# Substitutions in a nanobody against a GFA family protein

The target is a GFA family protein from an unclassified Salinisphaera.

Target sequence: MIEGGCLCGAVRYAIAGALADIQVCHCRSCQKAQGTAFATNIPVARDCFEWRRGQAEICDYESSPGKHRLFCGRCGSPLISRRDDAPDAARVRAGTLDAPVHARIASQAFVAETPCWWPPAADVVCFDGARSETGG

Starting nanobody, numbered sequentially rather than by an antibody scheme: EVQLLESGGGLVQPGGSLRLSCAASGRTLNIAIMAWFRQAPGKERELVSEIGFLGRTNYADSVKGRFTISRDNSKNTLYLQMNSLKPEDTAVYYCNAKSYDGILRYDYWGQGTLVTVSS

This is the structural model for those sequences.
Amino acid sequence: MIEGGCLCGAVRYAIAGALADIQVCHCRSCQKAQGTAFATNIPVARDCFEWRRGQAEICDYESSPGKHRLFCGRCGSPLISRRDDAPDAARVRAGTLDAPVHARIASQAFVAETPCWWPPAADVVCFDGARSETGG
Amino acid sequence: EVQLLESGGGLVQPGGSLRLSCAASGRTLNIAIMAWFRQAPGKERELVSEIGFLGRTNYADSVKGRFTISRDNSKNTLYLQMNSLKPEDTAVYYCNAKSYDGILRYDYWGQGTLVTVSS
Repeated sequence: MIEGGCLCGAVRYAIAGALADIQVCHCRSCQKAQGTAFATNIPVARDCFEWRRGQAEICDYESSPGKHRLFCGRCGSPLISRRDDAPDAARVRAGTLDAPVHARIASQAFVAETPCWWPPAADVVCFDGARSETGG
Repeated sequence: EVQLLESGGGLVQPGGSLRLSCAASGRTLNIAIMAWFRQAPGKERELVSEIGFLGRTNYADSVKGRFTISRDNSKNTLYLQMNSLKPEDTAVYYCNAKSYDGILRYDYWGQGTLVTVSS
């Protein structure tokens, strides 16, 4: 069982099973939501994700139609995102996991939107737009 | 592979109690959700209750307050305590486990155990 939570400790979650690898997103919405050059996302099946405590402190912001960003209302830590059109999965922010985190970055999406002060990692599969199966 | 074996069914009078058990064996490490379903004669199988790996529970409205689901992860065993039983609870009760490989879900089912509530 793998655990994580927000900065202030008010919100905690747990994940069953092993972590998938990290998917990075450089899109402008992710930059604004994270306050950094990218978001780090680990896809987790919804049945494998449970809130441990602090669920009442969670704020849900719909940043675009059907895209929800959940964060701690007390400290602001981004925790997960989810999409209405993919209800069986949550995307967990890798930085909220308790250390040590053994997941690796496997891909980077929207690298064309990367800010000029932050170059993408050179040895990871990159997509100019959304992550795709065909390398586009 | 996960194998599920139910026990504890039987005949009981209205107002009585039964405790169902479901022992899981095999590759149980990846089981996230366990559940009880039931199927009455001539009806579709319906969810009775489910429990997550941290103990978060859901109940069908028809059994809330009367049935209690619990899970012993150290024994890989699921329980259903059924109190205040009614004739409408008569059904074959099935154990279900949802196992995951990444985001891929696999459902496993037991053979079922019959519960009959009649005077």

All structures and effects on binding are predicted by computation, not measured in experiments.

## Step 1: Ala32Val

Problem: Binder Ala32, in CDR1, rests against target Asp47 and Cys48. What does valine do here?

Solution: The substitution is predicted to stabilize the complex, and this design becomes the parent for the next step. Val32 contacts target Ala16 and Cys48, so its extra methyl groups probably fill space that alanine leaves empty.

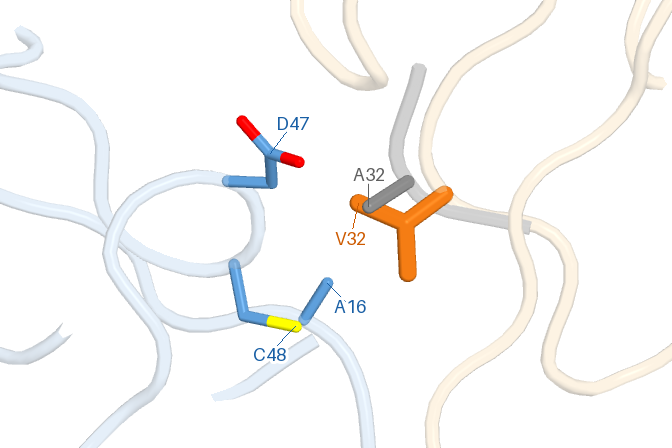
Ala32Val beside target Ala16, Asp47 and Cys48, with the old side chain gray, the new one orange and target residues blue. In every panel, a dashed line is a polar contact in that particular model; only those that persist from model to model count as bonds in the text.

## Step 2: Tyr100Arg

Problem: Binder Tyr100, in CDR3, lies against target Ala45, Asp47 and Cys48 and hydrogen-bonds to Asp47. How does arginine compare?

Solution: Strong destabilization is predicted, so the parent keeps tyrosine. The variant has no reliable modelled pose from which to read contacts. A flexible, charged chain may be a poor replacement for the flat ring.

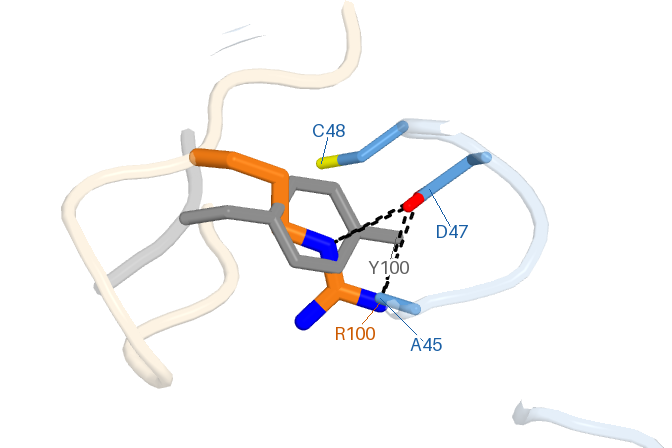
Tyr100Arg with target Ala45, Asp47 and Cys48.

## Step 3: Gly52Arg

Problem: Binder Gly52, in CDR2, only grazes target Glu50. What follows from placing arginine there?

Solution: Arginine is predicted to stabilize the complex greatly and joins the parent. It forms salt bridges with target Asp47 and Glu50, hydrogen-bonds to the Asp47 backbone and leans on Glu50. The gain likely comes from a long, positive side chain reaching two carboxylates where glycine offers no side chain at all.

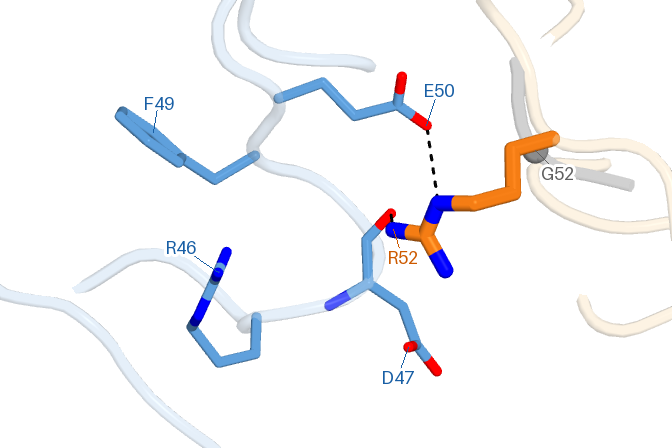
Gly52Arg with target Arg46, Asp47, Phe49 and Glu50.

## Step 4: Phe53Trp

Problem: Binder Phe53, in CDR2, covers target Met1, Ala14, Ile15, Ala16, Cys48, Phe49 and Glu50. How does tryptophan fare?

Solution: Predicted stability is essentially unchanged, and phenylalanine stays. Trp53 covers the same patch except Phe49 and hydrogen-bonds to the target's Asp47 backbone. Binder Ile103 gains contact with target Pro43 and Val44, while binder Arg52 and Leu54 lose some packing. These gains and losses may cancel.

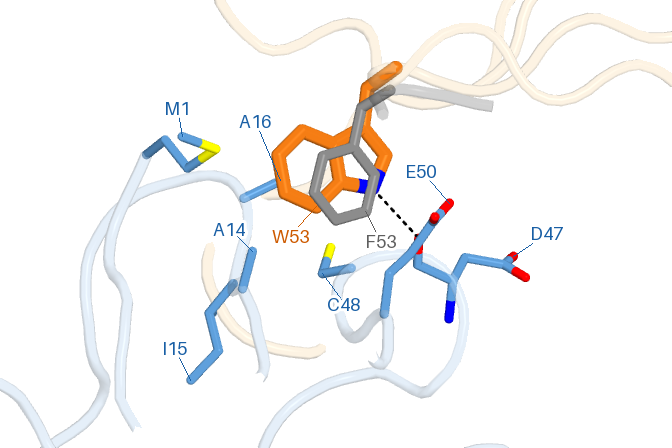
Phe53Trp with target Met1, Ala14, Ile15, Ala16, Asp47, Cys48 and Glu50.

## Step 5: Tyr100Asn

Problem: Binder Tyr100 touches target Ala45, Asp47 and Cys48. What happens with asparagine, a smaller residue that can also form hydrogen bonds?

Solution: The complex is predicted to be greatly destabilized, and the parent stands. Asn100 touches only Cys48, with no hydrogen bond to Asp47, and binder Val32 loses Cys48. Asparagine seems too short, and new hydrogen bonds elsewhere, to the backbones of target Arg46 and Ala18, apparently cannot compensate.

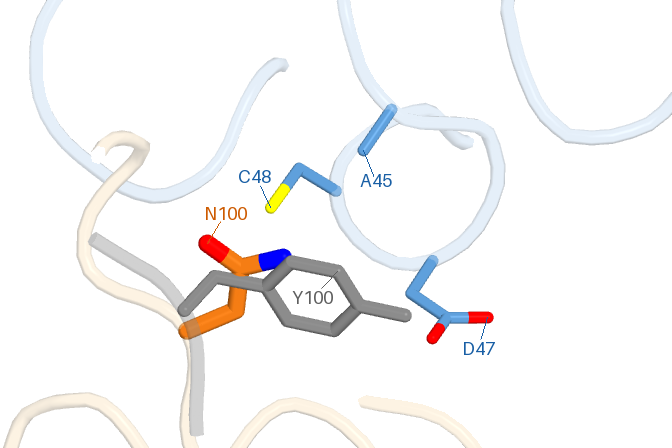
Tyr100Asn with target Ala45, Asp47 and Cys48.

## Step 6: Phe53Ile

Problem: Binder Phe53 spans the largely nonpolar patch around target Ile15 and Cys48. What is the effect of isoleucine, which is also hydrophobic?

Solution: It is predicted to destabilize the complex severely and is dropped. Ile53 merely brushes target Ala16, and binder Val32 and Arg52 lose packing against target Asp47 and Glu50, respectively. The branched chain probably lacks the ring's reach and breadth.

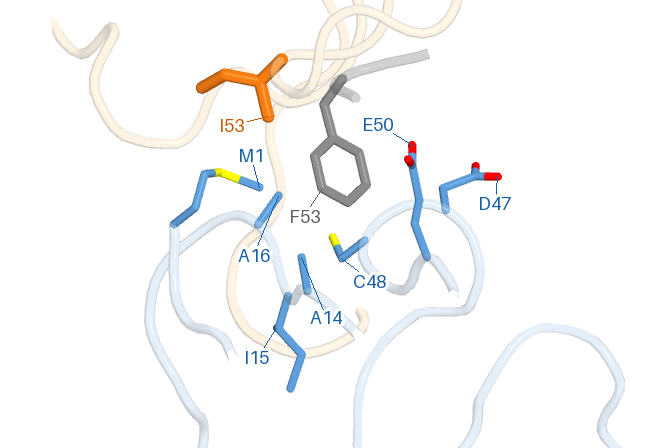
Phe53Ile with target Met1, Ala14, Ile15, Ala16, Asp47, Cys48 and Glu50.

## Step 7: Arg52Tyr

Problem: Binder Arg52 pairs with target Asp47 and Glu50. How does the complex respond to tyrosine?

Solution: Destabilization is predicted, so arginine remains. Tyr52 rests on Asp47 but makes neither the salt bridges nor the backbone hydrogen bond. This suggests that bulk alone cannot replace positive charge beside these two acids.

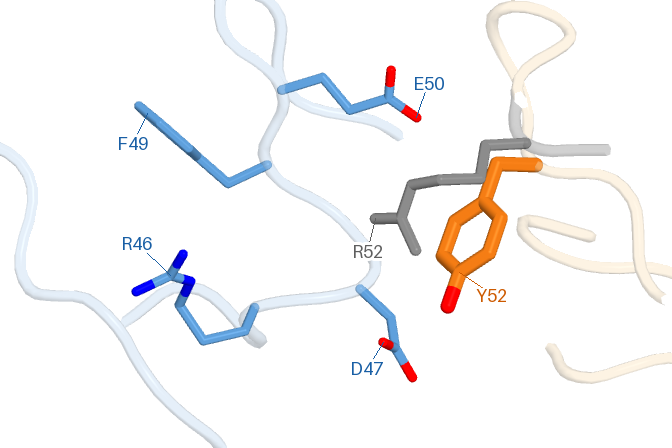
Arg52Tyr with target Arg46, Asp47, Phe49 and Glu50.

## Step 8: Tyr100Arg

Problem: Binder Tyr100 still contacts target Ala45, Asp47 and Cys48. What does arginine do here now that the parent carries Arg52?

Solution: Once again it is predicted to destabilize the complex greatly, and the parent is unchanged. No dependable pose emerges, so contacts cannot explain the result. A nearby acid is evidently not enough to make a site suit arginine.

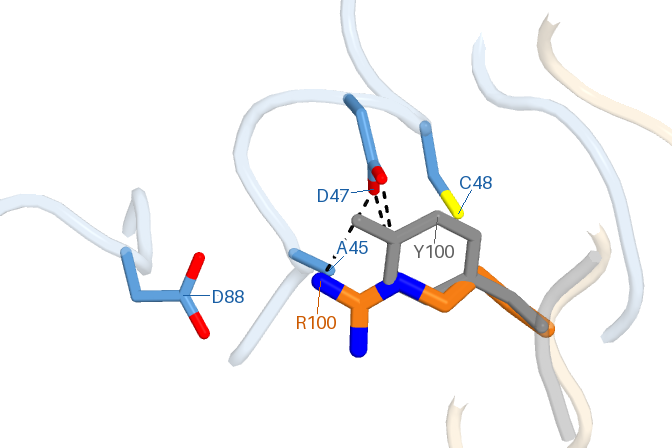
Tyr100Arg with target Ala45, Asp47, Cys48 and Asp88.

## Step 9: Ile103Met

Problem: Binder Ile103, in CDR3, makes only glancing contact with target Ala45. What does methionine change?

Solution: This substitution is predicted to stabilize the complex and is carried forward with Val32 and Arg52. Met103 settles against target Val44, Ala45 and Ala89. Its longer, unbranched chain probably reaches these nonpolar strand residues more easily.

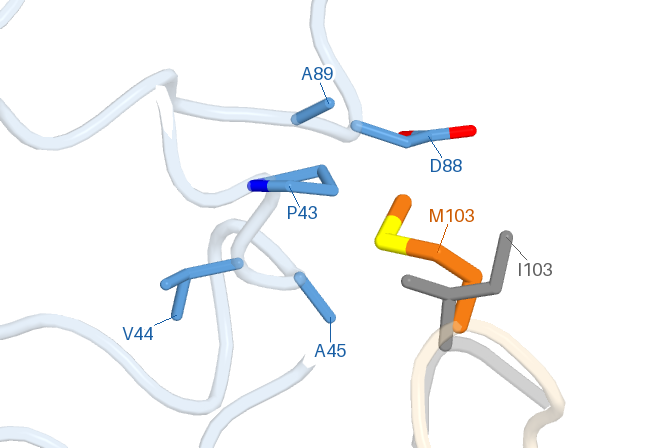
Ile103Met with target Pro43, Val44, Ala45, Asp88 and Ala89.

## Step 10: Tyr100Asp

Problem: Binder Tyr100 hydrogen-bonds to target Asp47 and touches Ala45 and Cys48. How does aspartate fare in its place?

Solution: The prediction is a large destabilization, and tyrosine is retained. The binder cannot be placed with confidence, leaving its contacts unknown. Loss of the ring is a plausible cause, perhaps compounded by repulsion from Asp47.

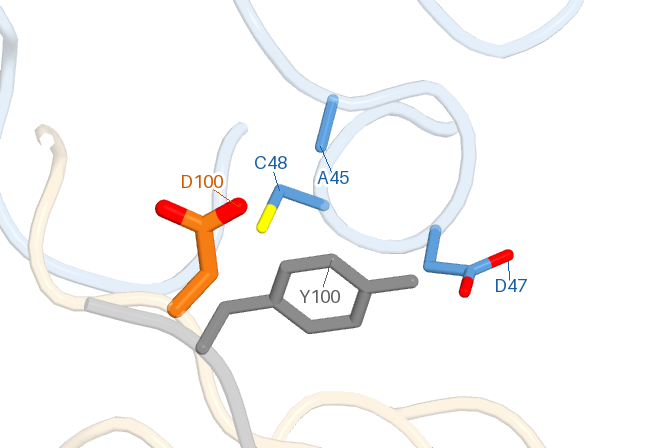
Tyr100Asp with target Ala45, Asp47 and Cys48.

## Step 11: Phe53Leu

Problem: Binder Phe53 lies across target Met1, Ala14 to Ala16 and Cys48 to Glu50. What results from leucine?

Solution: Leucine is predicted to destabilize the complex sharply and is not kept. Like isoleucine, it hardly reaches target Ala16, and binder Val32 and Arg52 again lose packing. Since tryptophan is tolerated, the patch appears to need a broad aromatic surface.

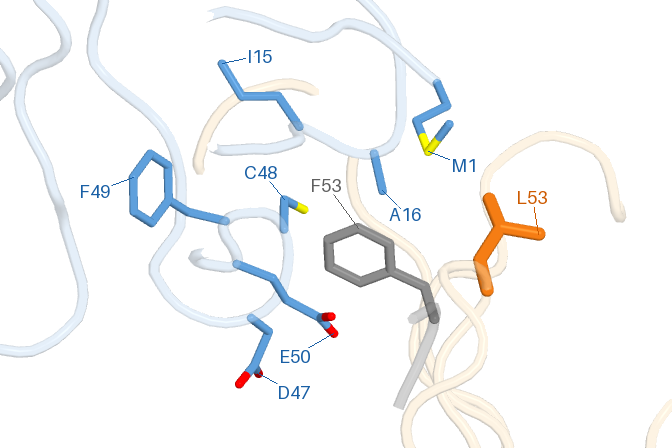
Phe53Leu with target Met1, Ile15, Ala16, Asp47, Cys48, Phe49 and Glu50.

## Step 12: Leu54Asp

Problem: Binder Leu54, in CDR2, sits against target Met1, Ala14 and Glu50. What does aspartate do there?

Solution: The complex is predicted to be strongly destabilized, so leucine stays. Asp54 keeps only Glu50, bringing two negative charges together. Despite new contacts elsewhere with target Gly17 and Ala18, binder Arg52 loses its salt bridge to target Asp47, and binder Phe53 loses target Ala14. Repulsion and lost nonpolar packing probably both contribute.

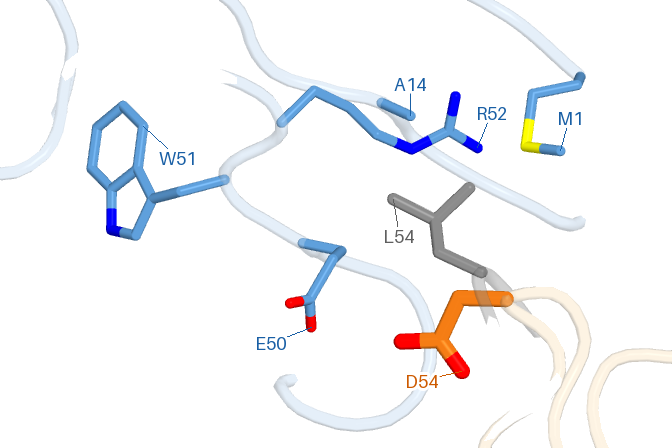
Leu54Asp with target Met1, Ala14, Glu50, Trp51 and Arg52.

## Step 13: Arg56Asn

Problem: Binder Arg56, in CDR2, forms a salt bridge with target Glu50. How does neutral asparagine compare?

Solution: It is predicted to leave stability about the same, and the parent keeps arginine. Asn56 hydrogen-bonds to Glu50 instead. That may suffice because binder Arg52 already supplies a countercharge.

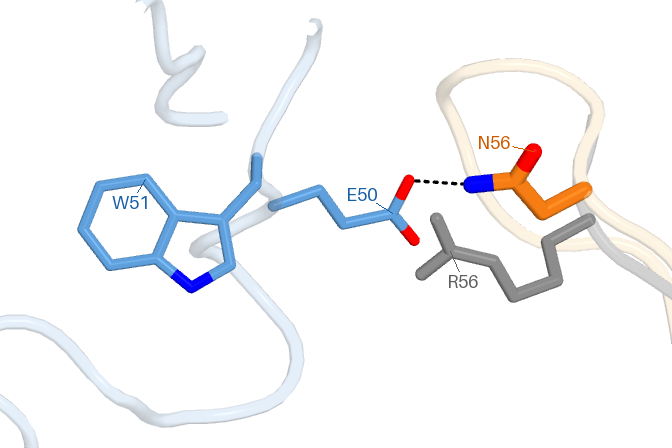
Arg56Asn with target Glu50 and Trp51.

## Step 14: Tyr100Ile

Problem: Binder Tyr100 meets target Ala45 and the helical residues Asp47 and Cys48. What happens with nonpolar isoleucine?

Solution: Isoleucine is predicted to destabilize the complex greatly and is discarded. It touches only Cys48, giving up Ala45, Asp47 and the hydrogen bond. Polar asparagine loses the same contacts, suggesting that tyrosine's reach and shape matter more than polarity alone.

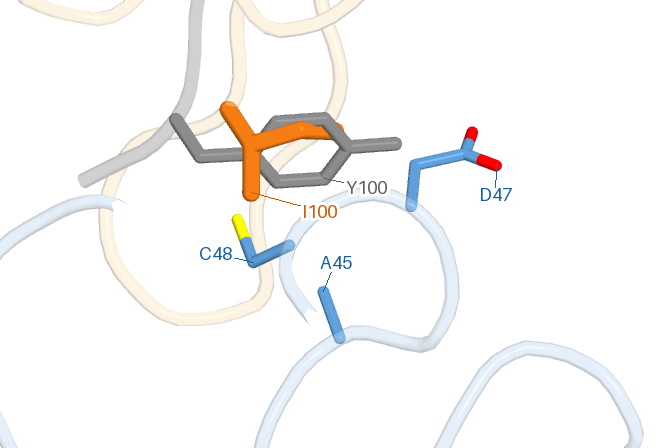
Tyr100Ile with target Ala45, Asp47 and Cys48.

## Step 15: Leu54Ala

Problem: Binder Leu54 contacts target Met1, Ala14 and Glu50. What is the effect of alanine?

Solution: The substitution is predicted to destabilize the complex, and leucine is retained. Ala54 only skims the target's Met1, Glu50 and Arg52, while binder Phe53 loses target Phe49. Reduced packing likely explains the penalty, which may be smaller than aspartate's because alanine adds no repelling charge.

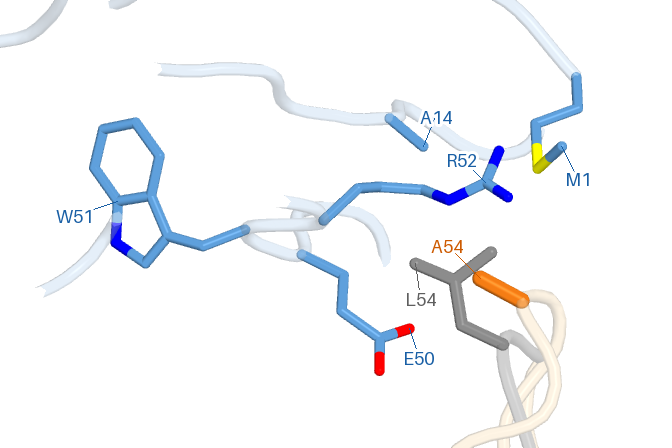
Leu54Ala with target Met1, Ala14, Glu50, Trp51 and Arg52.

## The design with Ala32Val, Gly52Arg and Ile103Met

The best design overall carries these three substitutions: EVQLLESGGGLVQPGGSLRLSCAASGRTLNIVIMAWFRQAPGKERELVSEIRFLGRTNYADSVKGRFTISRDNSKNTLYLQMNSLKPEDTAVYYCNAKSYDGMLRYDYWGQGTLVTVSS

Together they are predicted to stabilize the complex greatly relative to the start, although confidence in the modelled interface is only moderate.

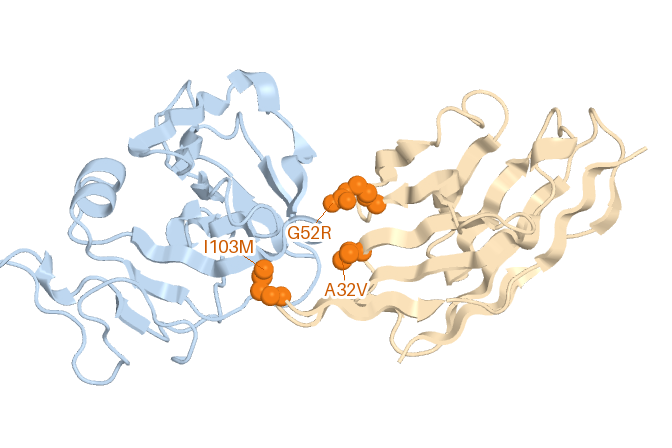
The whole final complex, with the target pale blue, the binder pale orange and side chains that differ from the start as orange spheres.

## What this target wants from a binder

The predictions favor two aromatic anchors. Binder position 53 needs a broad ring, phenylalanine or tryptophan, over the patch around target Ile15 and Cys48. Position 100 favors tyrosine against target Ala45, Asp47 and Cys48, though no variant separates the value of its ring from that of its hydrogen bond.

They also favor arginine at binder position 52, bridging target Asp47 and Glu50, whereas position 56 accepts either arginine or asparagine. Nonpolar binder residues complete the interface: valine at 32, leucine at 54 and methionine at 103.

For predicted stability, the things to avoid are aliphatic residues at 53, arginine, asparagine, aspartate or isoleucine at 100, loss of the positive charge at 52, and a very small or, especially, acidic side chain at 54.